# Two Helices on a Greasy Surface: Reading a Binder for an SCP2 Domain

The target is an SCP2 domain-containing protein from Candidatus Lokiarchaeota. The surface covered by the binder is mostly greasy, built from helices rich in methionine, leucine and phenylalanine, with a glycine-rich loop at one edge and a few charged or polar residues around the rim. The binder is a small protein that lays two helices across it. The structures are modelled, and the binding effects, plausible as they are, are only predicted; none is measured.

Target sequence: MSFPKTEVRRGFAGMLWMQMERLNRNDKFKELYKDAKLTILYNLTDQPYGALIIVDKGTINVKHVKNDKETLKNQKVDASMSCRAELFFVLGGGQMSKIRMMGKMLTGKLKIKGAKKMQELQKIMALLG

Starting binder, the first parent sequence: MEKKFSKKSRKKLLALLKYLNKLNDDDDDDDDDEEIKRKYKKYLKIFAKFFQNVLKKVIDFFN

Modelled complex:
């Protein structure tokens, strides 16, 4: 089933969806993950919306969620990562050492749960080429 | 051999994030919308690399 074109995907979810939506037309992804169930939350704590990645029975969806404690607490997820948007992009931009990353985790500025499940997401991203 | 990206690239990704926070705002501006899409197309490719780098760092940190 295709996803409606009019569905709004704000913020980080939009960025992720623009990368991931074509997986729903990728025959390798659909076969490899036909029995999969995986939900991962990326919460950019200083932004109005976080992103929820949902892999379910050979499909992938990325939805935005409001960034408030009650809404985020109600998300049942296999993995999550929470930090400020700038910190996320510093990590992705290669500007942070392992020691500095450890410091951010110890001070609560970077929170990661279910890191093993993010390994599966890395494999999924590799299918995009 | 982690690839490093400039501070300018991070600023452009933050700008794209800001733009997408306001997607389908009440103010309709079709002419500017096409220019903005062209402006950010390059940074969507860069974003994919940023996200993959984050995943690698998380996985490597916990191994």
């Amino acid at each position: 089933m295709s996803f409606p074109k009019t569905e709004v995907r704000r913020g980080f979810a939009g960025m992720l969806w623009m990368q991931m939506e074509r997986l729903n037309r990728n025959d390798k992804f659909k076969e490899l993950y036909k029995d999969a169930k995986l939900t991962i939350l990326y919460n950019l704590t200083d932004q109005p919306y976080g992103a929820l990645i949902i892999v379910d029975k050979g499909t992938i969806n990325v939805k935005h969620v409001k960034n408030d404690k009650e809404t985020l607490k109600n998300q049942k997820v296999d993995a999550s990562m929470s930090c400020r948007a700038e910190l996320f992009f510093v990590l992705g931009g290669g500007q942070m050492s392992k020691i500095r990353m450890m410091g951010k985790m110890l001070t609560g500025k970077l929170k990661i749960k279910g890191a093993k499940k993010m390994q599966e997401l890395q494999k999924i991203m590799a299918l995009l080429g | 051999m982690e690839k490093k990206f400039s501070k300018k690239s991070r600023k452009k990704l933050l700008a794209l994030l800001k733009y997408l926070n306001k997607l389908n705002d009440d103010d309709d501006d079709d002419d500017d919308d096409e220019e903005i899409k062209r402006k950010y197309k390059k940074y969507l490719k860069i974003f994919a690399k940023f996200f993959q780098n984050v995943l690698k760092k998380v996985i490597d940190f916990f191994n």

Each mutant is compared with the current parent sequence, and replaces it only if its predicted binding is better.

## Helix 2 beside Leu91, Phe88 and Met105

Q: On the binder's second helix, Lys57 rests on the target's Leu91 and its side chain hydrogen-bonds to the backbone of Met96. Is Lys57Ile likely to be harmful to binding?

A: No, likely neutral; the parent sequence stays. Ile57 loses the hydrogen bond, keeps Leu91 and adds the target's Met101. The new greasy contact probably offsets the lost polar one.

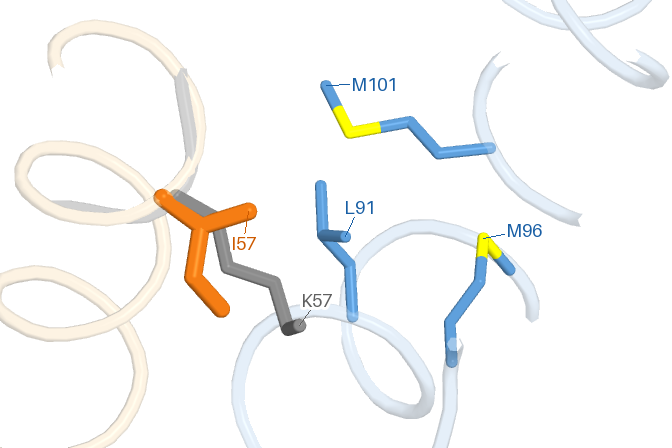
Lys57Ile beside the target's Leu91, Met96 and Met101, with the old side chain gray, the new one orange and the target blue. Dashes in these pictures mark polar contacts in a single prediction; the description keeps to bonds found in a majority of the models.

Q: Binder Glu2 sits on the target's Gly94, Asn21 hydrogen-bonds to Gln47 and leans on Pro48, Gln52 meets Met125, and Phe61 lies among Lys98, Met101, Met102 and Met105. What's the binding verdict on Glu2Asp, Asn21Phe, Gln52Asn and Phe61Tyr together?

A: Unfavorable: weaker binding is predicted. Asp2 loses Gly94, and Phe21 gives up the hydrogen bond to Gln47 while touching Pro48 and Tyr49. Asn52 and Tyr61 keep their contacts. The lost polar pairing may contribute, but the four substitutions can't be separated.

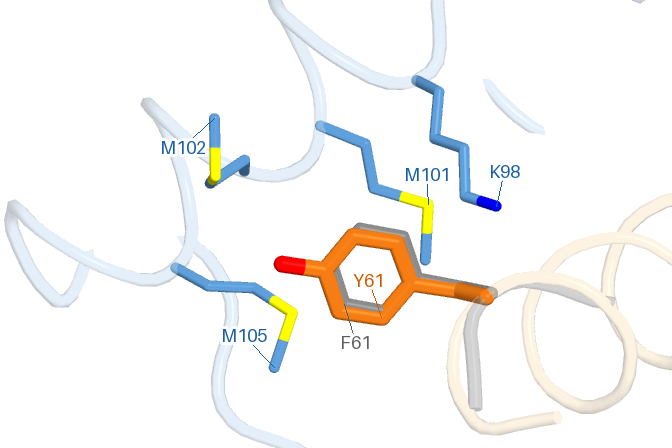
Phe61Tyr among the target's Lys98, Met101, Met102 and Met105.

Q: Binder Phe51 is surrounded by the target's Phe12, Leu16, Met20, Tyr42, Phe88, Leu121 and Met125. Leu14 touches Ala85 and Phe89, while Glu2 and Phe61 sit as before. Is the Glu2Met, Leu14Ile, Phe51Pro, Phe61Leu mutant an improvement over the parent sequence?

A: No, it's a predicted step backward. Pro51 keeps only Leu16, Phe88 and Met125, Ile14 loses Ala85, and Met2 loses Gly94; Leu61 holds its place. Proline is smaller than phenylalanine and fits poorly within a helix, so it is a likely contributor, though not an isolated one.

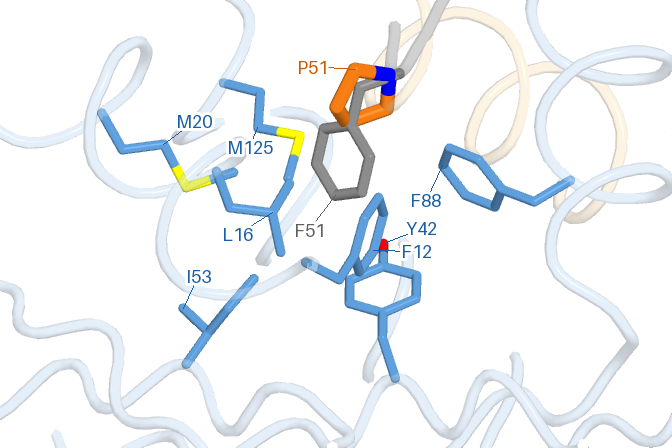
Phe51Pro near the target's Phe12, Leu16, Met20, Tyr42, Ile53, Phe88 and Met125.

## Helix 1 on Gly11 and Met15, helix 2 on Gly92

Q: Binder Leu17 lies on the target's Gly11, Phe12, Met15, Leu44 and Gln47. Leu20 covers Gly11, Gly14, Met15 and Met18, Val58 touches Ile112 and Ala115, and Lys3 only grazes Gly93 and Gly94. Do Lys3Gln, Leu17Phe, Leu20Phe and Val58Ile raise binding?

A: They don't; predicted binding falls. Phe17 adds Phe89, Phe20 keeps its contacts, Ile58 swaps Ala115 for Met118, and Gln3 still grazes. Elsewhere, binder Arg10 loses the target's Phe89 and Val90. The larger phenylalanines may crowd helix 1, but the contacts don't settle it.

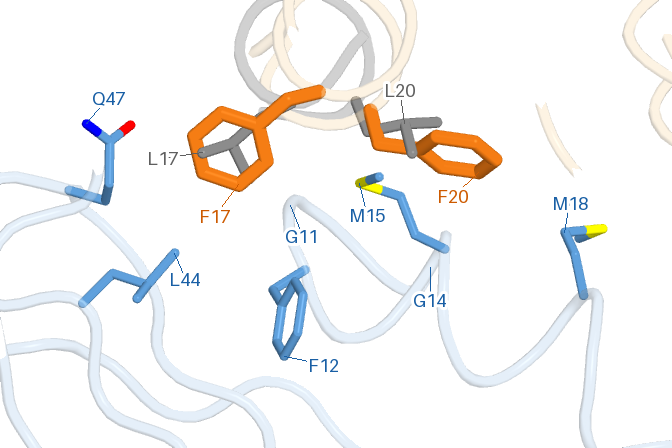
Leu17Phe and Leu20Phe near the target's Gly11, Phe12, Gly14, Met15, Met18, Leu44 and Gln47.

Q: Binder Phe50 rests on the target's Phe89, Gly92 and Gly93. Ile59 touches Met118, Gln119 and Gln122, Lys57 is as described above, and Met1 touches nothing steadily. If Met1Gln, Phe50Met, Lys57Ile and Ile59Phe were made, would the result be a stronger or weaker binder?

A: Stronger, by prediction, so all four are carried into a new parent sequence. Met50 keeps the same three neighbors, Ile57 again adds Met101, Phe59 keeps only Gln119, and Gln1 stays free. Lys57Ile alone is neutral, and the contacts don't show where the gain arises.

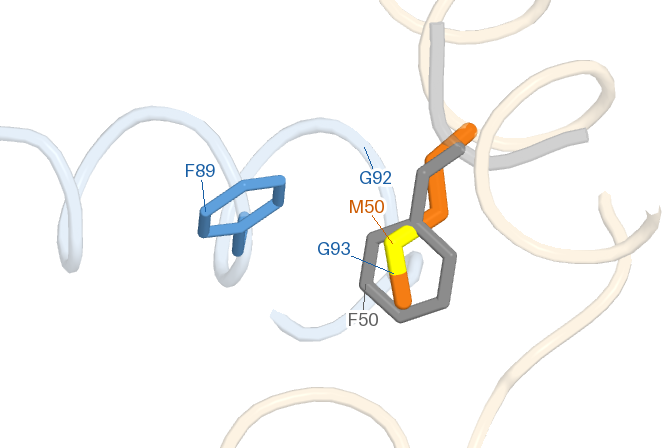
Phe50Met against the target's Phe89, Gly92 and Gly93.

## The Phe12 cluster and the Gly11 edge

Q: Binder Phe47, on helix 2, touches the target's Phe12, Met15, Leu16, Gln19 and Phe89. Is Phe47Leu likely to be harmful to binding?

A: Yes, likely harmful. Leu47 keeps only Met15. Leucine is smaller and lacks an aromatic ring, which probably leaves this cluster poorly filled.

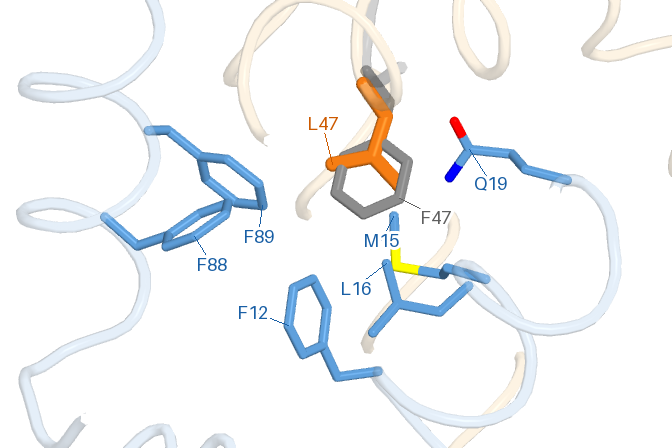
Phe47Leu among the target's Phe12, Met15, Leu16, Gln19, Phe88 and Phe89.

Q: Binder Leu20 pairs backbone to backbone with the target's Gly11 and also covers Gly14 and Met15. Ile36 touches Met18, Leu55 touches Leu121 and Gln122, and Val58 touches Ile112 and Ala115. What's the binding verdict on Leu20Asn, Ile36Ala, Leu55Tyr and Val58Leu?

A: Unfavorable: much weaker binding is predicted. Asn20 hydrogen-bonds to the backbone of Gly11 but loses Gly14 and Met15. Ala36 touches nothing, and Leu58 moves to Met81. Tyr55 gains Met118 and a hydrogen bond to Tyr42, yet the mutant still falls. Lost greasy contact is a plausible cause, shared among several positions.

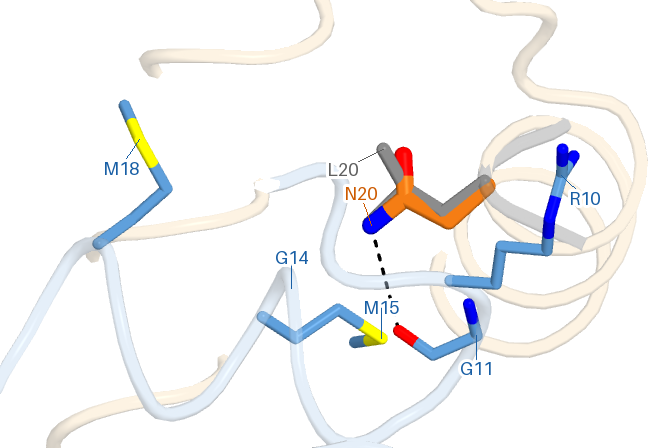
Leu20Asn near the target's Arg10, Gly11, Gly14, Met15 and Met18.

Q: In the loop between the binder's helices, Leu23 touches the target's Val8 and makes a backbone hydrogen bond to Arg10, Asp25 forms a salt bridge with Arg10, and Asp30 touches Lys5. On helix 2, Lys56 grazes Gln122. Is the Leu23Met, Asp25Ser, Asp30Ser, Lys56Glu mutant an improvement over the parent sequence?

A: No, it's predicted to be on par. Met23 keeps the backbone hydrogen bond but loses Val8, Ser25 only grazes Val8, Ser30 touches nothing, and Glu56 still grazes Gln122. These rim contacts probably add little.

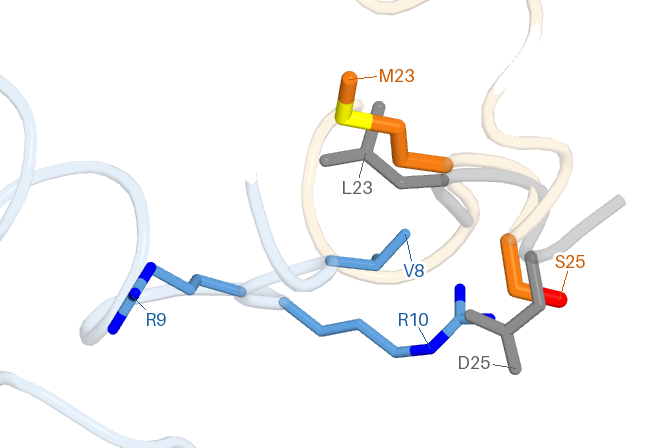
Leu23Met and Asp25Ser near the target's Val8, Arg9 and Arg10.

## Helix 2 from Tyr42 to Phe89

Q: Binder Ile57 now touches the target's Leu91 and Met101. Gln52 meets Met125, Leu55 meets Leu121 and Gln122, and Asp25 pairs with Arg10. Do Asp25Ser, Gln52Leu, Leu55Tyr and Ile57Val raise binding?

A: They don't; they are predicted to lower it. Leu52 adds Gln122, and Tyr55 adds Met118 and a hydrogen bond to Tyr42. Val57, however, loses Leu91, and Ser25 loses its salt bridge. The smaller valine may cost something, but the contacts leave the cause open.

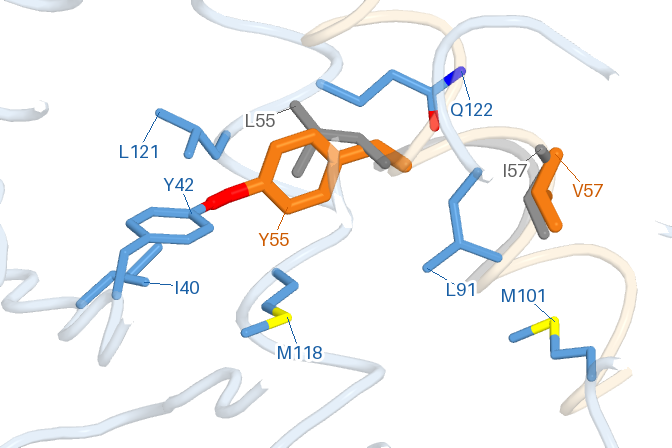
Leu55Tyr and Ile57Val near the target's Ile40, Tyr42, Leu91, Met101, Met118, Leu121 and Gln122.

Q: Binder Val54 touches the target's Met81, Phe88 and Leu91. Phe5 rests on Gly93, Lys37 touches Met18 and forms a salt bridge with Glu21, and Leu44 touches Met18 and makes a backbone hydrogen bond to Gln19. If Phe5His, Lys37Tyr, Leu44Thr and Val54Asp were made, would the result be a stronger or weaker binder?

A: Weaker, by prediction. His5 and Tyr37 lose their contacts, while Thr44 keeps its own. Asp54 loses Met81 and sets a negative charge against greasy Phe88 and Leu91, a likely but unisolated cost.

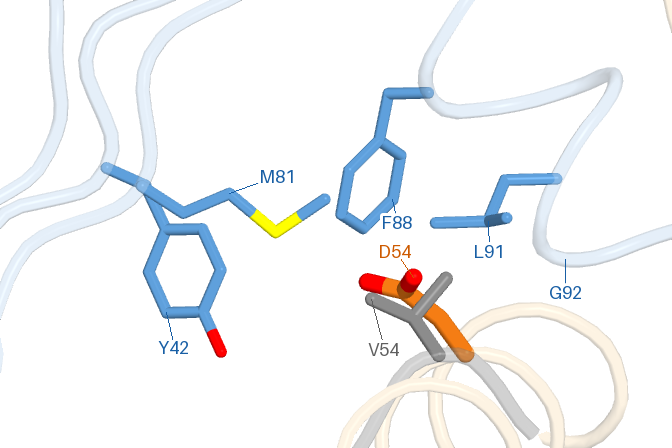
Val54Asp near the target's Tyr42, Met81, Phe88, Leu91 and Gly92.

Q: Binder Phe47 still sits among the target's Phe12, Met15, Leu16, Gln19 and Phe89. Is Phe47Ile likely to be harmful to binding?

A: Yes, likely harmful. Ile47 keeps Phe12, Met15 and Phe89 but loses Leu16 and Gln19. As with leucine here, the missing size and aromatic ring are the probable reason.

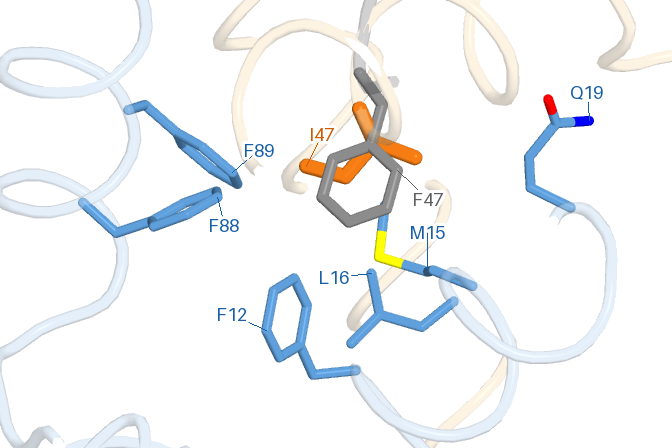
Phe47Ile among the target's Phe12, Met15, Leu16, Gln19, Phe88 and Phe89.

## The Gln122 rim and the Leu17 contacts

Q: Binder Leu17 touches the target's Gly11, Phe12, Met15 and Gln47. Leu16 touches Met15, Leu55 touches Leu121 and Gln122, and Lys4 grazes Gly93. What's the binding verdict on Lys4Tyr, Leu16Ala, Leu17Arg and Leu55Pro?

A: Unfavorable: weaker binding is predicted. The whole binder shifts. Arg17 merely grazes Asp46, Gln47 and Phe89, Ala16 turns to Phe89, Tyr4 touches nothing, and Pro55 adds Met118. Swapping greasy Leu17 for a charge is one likely contributor.

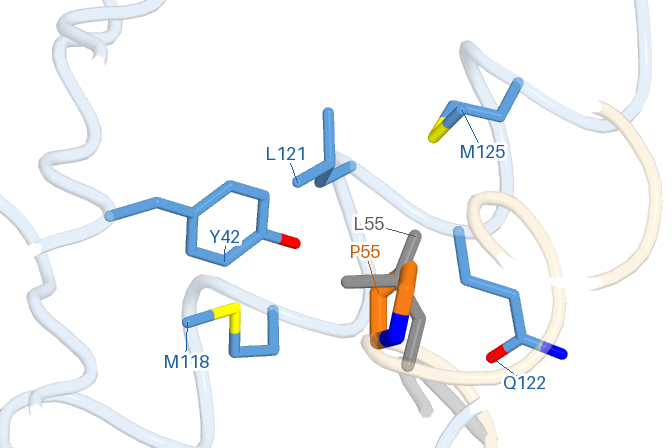
Leu55Pro near the target's Tyr42, Met118, Leu121, Gln122 and Met125.

Q: Binder Lys56 only grazes the target's Gln122. Is the Lys56Asp mutant an improvement over the parent sequence?

A: No, it's predicted to be on par. Asp56 forms a hydrogen bond to Gln122, but one polar contact at the rim probably changes little.

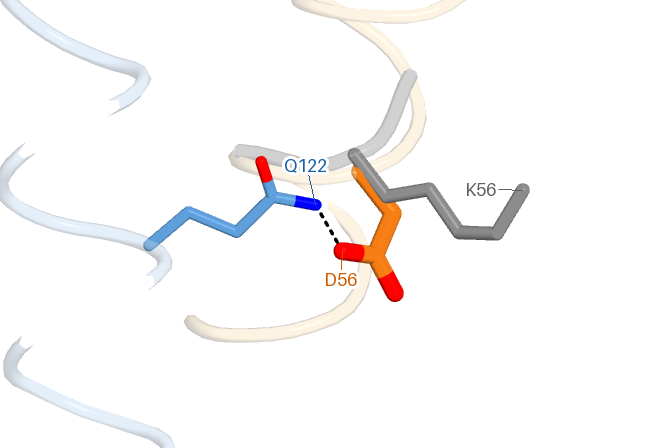
Lys56Asp beside the target's Gln122.

Q: Binder Phe5 rests on the target's Gly93, and Leu17 on Gly11, Phe12, Met15 and Gln47. Glu2 grazes Gly94, and Asn24 grazes Val8 and Arg10. Do Glu2Ile, Phe5Gln, Leu17Phe and Asn24Arg raise binding?

A: They don't; predicted binding drops sharply. Gln5 trades Gly93 for a backbone hydrogen bond to Gln95. Phe17 adds Leu44 and Phe89 but loses Gln47, and binder Leu20 loses its backbone pairing with Gly11. Ile2 and Arg24 still graze. The bulkier Phe17 may disturb helix 1, though Gln5 is an equal suspect.

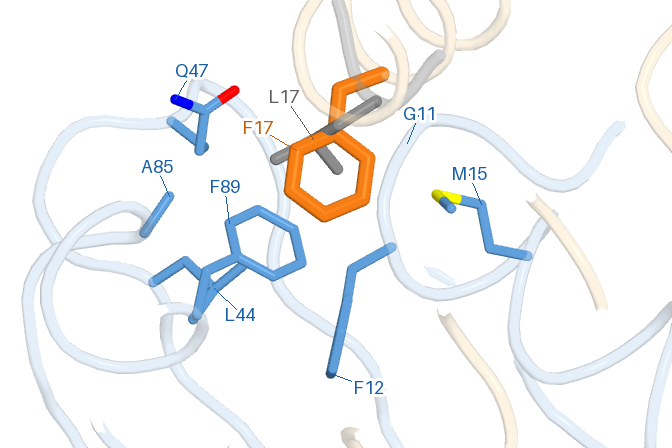
Leu17Phe near the target's Gly11, Phe12, Met15, Leu44, Gln47, Ala85 and Phe89.

## Helix 1 along Phe89, helix 2 near Leu121

Q: Binder Arg10 lies on the target's Phe89 and Val90, Leu16 on Met15, Met50 on Phe89, Gly92 and Gly93, and Gln52 on Met125. If Arg10Lys, Leu16Glu, Met50Tyr and Gln52Leu were made, would the result be a stronger or weaker binder?

A: Weaker, by prediction. Lys10 gains a salt bridge with Glu86 but loses Val90, and Glu16 touches nothing. Tyr50 and Leu52 keep their contacts. A charge suits greasy Met15 poorly, so Glu16 is a reasonable suspect.

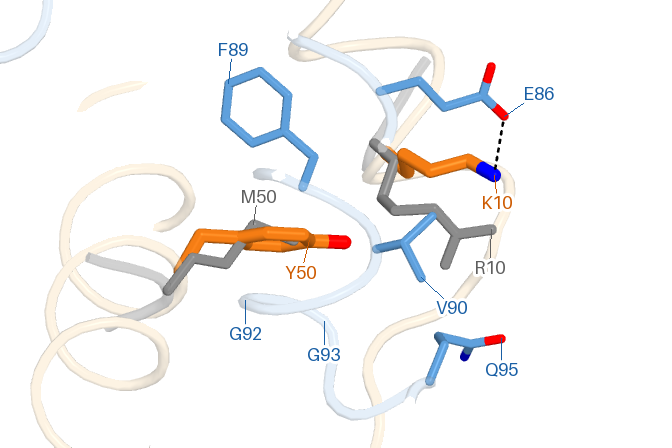
Arg10Lys and Met50Tyr near the target's Glu86, Phe89, Val90, Gly92, Gly93 and Gln95.

Q: Binder Leu13, on helix 1, touches the target's Met15 and Phe89. Is Leu13Gln likely to be harmful to binding?

A: No, likely beneficial, and Gln13 is carried into a new parent sequence. It keeps Phe89 but loses Met15, while neighboring binder Leu14 adds Glu86. The contacts don't clearly explain the gain; they show only that a polar side chain is accommodated here.

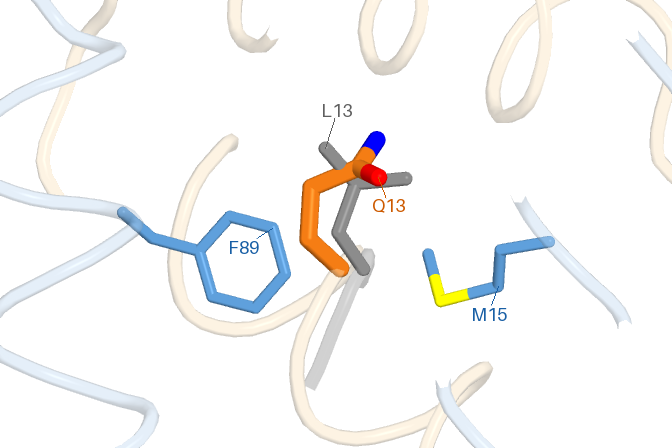
Leu13Gln beside the target's Met15 and Phe89.

Q: Binder Leu55 touches the target's Leu121 and Gln122. Phe5 rests on Gly93, pairing with its backbone, and makes a backbone hydrogen bond to Gln95; Lys4 touches Gly94 and Ile36 touches Met18. What's the binding verdict on Lys4Gln, Phe5His, Ile36Phe and Leu55Lys?

A: Unfavorable: much weaker binding is predicted. The binder shifts again. His5 merely grazes Gln95, Gln4 touches nothing, and Lys55 meets only Met125, while Phe36 keeps Met18. Placing a charge where leucine met Leu121 probably hurts, as may losing Phe5.

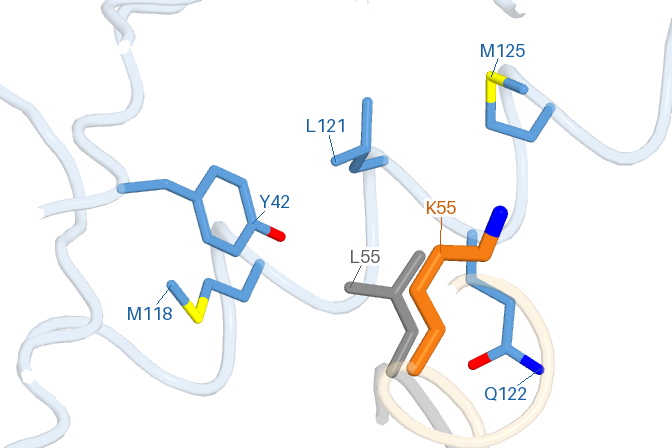
Leu55Lys near the target's Tyr42, Met118, Leu121, Gln122 and Met125.

Q: Binder Phe51 touches the target's Leu16, Met20, Tyr42, Phe88, Leu121 and Met125. Lys4 touches Gly94, Arg10 touches Phe89 and Val90, and Leu20 covers Gly11, Gly14 and Met15. Is the Lys4Arg, Arg10Ile, Leu20Thr, Phe51Met mutant an improvement over the parent sequence?

A: No, it's predicted to be on par. Arg4 adds hydrogen bonds to Gln95 and the backbone of Gly94, and Ile10 keeps both its neighbors. Thr20 loses Gly14 and Met15 but hydrogen-bonds to the backbone of Gly11. Met51 gains Phe12 while losing Met20 and Leu121. Gains and losses may simply balance.

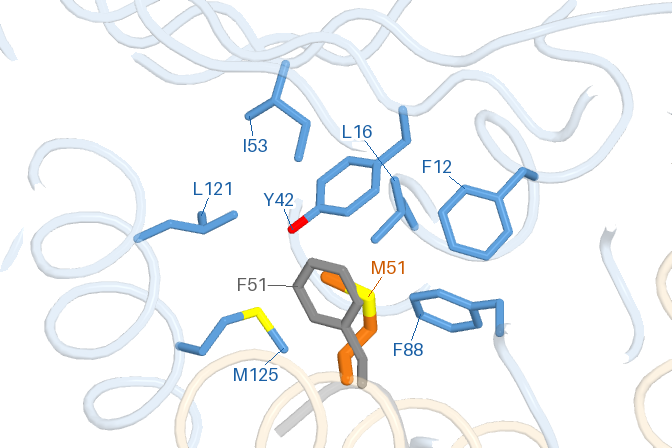
Phe51Met near the target's Phe12, Leu16, Tyr42, Ile53, Phe88, Leu121 and Met125.

## The whole interface

The best predicted design is the starting binder with Met1Gln, Leu13Gln, Phe50Met, Lys57Ile and Ile59Phe.

Best binder sequence: QEKKFSKKSRKKQLALLKYLNKLNDDDDDDDDDEEIKRKYKKYLKIFAKMFQNVLKIVFDFFN

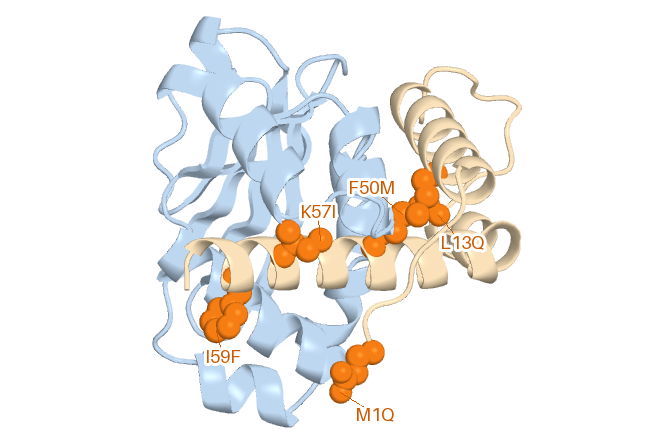
The whole complex, with the target pale blue, the binder pale orange and the side chains that differ from the start as orange spheres.

Q: What does this target want from a binder?

A: The predictions favor greasy side chains over its greasy center. The clearest case is position 47, where phenylalanine meets Phe12 and Phe89, and both leucine and isoleucine alone weaken predicted binding. Position 51 also seems to want a large greasy side chain: methionine appears in a neutral mutant, proline in a losing one.

Leucine looks like the safe choice at 16, 17 and 55, since every mutant that replaces it there loses, though always alongside other substitutions. With the same caution, keep Phe5 by the glycine loop and Val54 by Phe88, and avoid charges at 16, 17, 54 and 55. Position 20 is less clear: threonine appears in a neutral mutant, phenylalanine and asparagine in losing ones.

Polar side chains belong nearer the rim. Glutamine at 13 is favored on its own, and position 56 accepts aspartate without predicted change. Isoleucine at 57 is neutral alone and part of a winning set. Extra contacts are no guarantee: tyrosine at 55 gains several, yet both mutants carrying it are predicted to bind worse.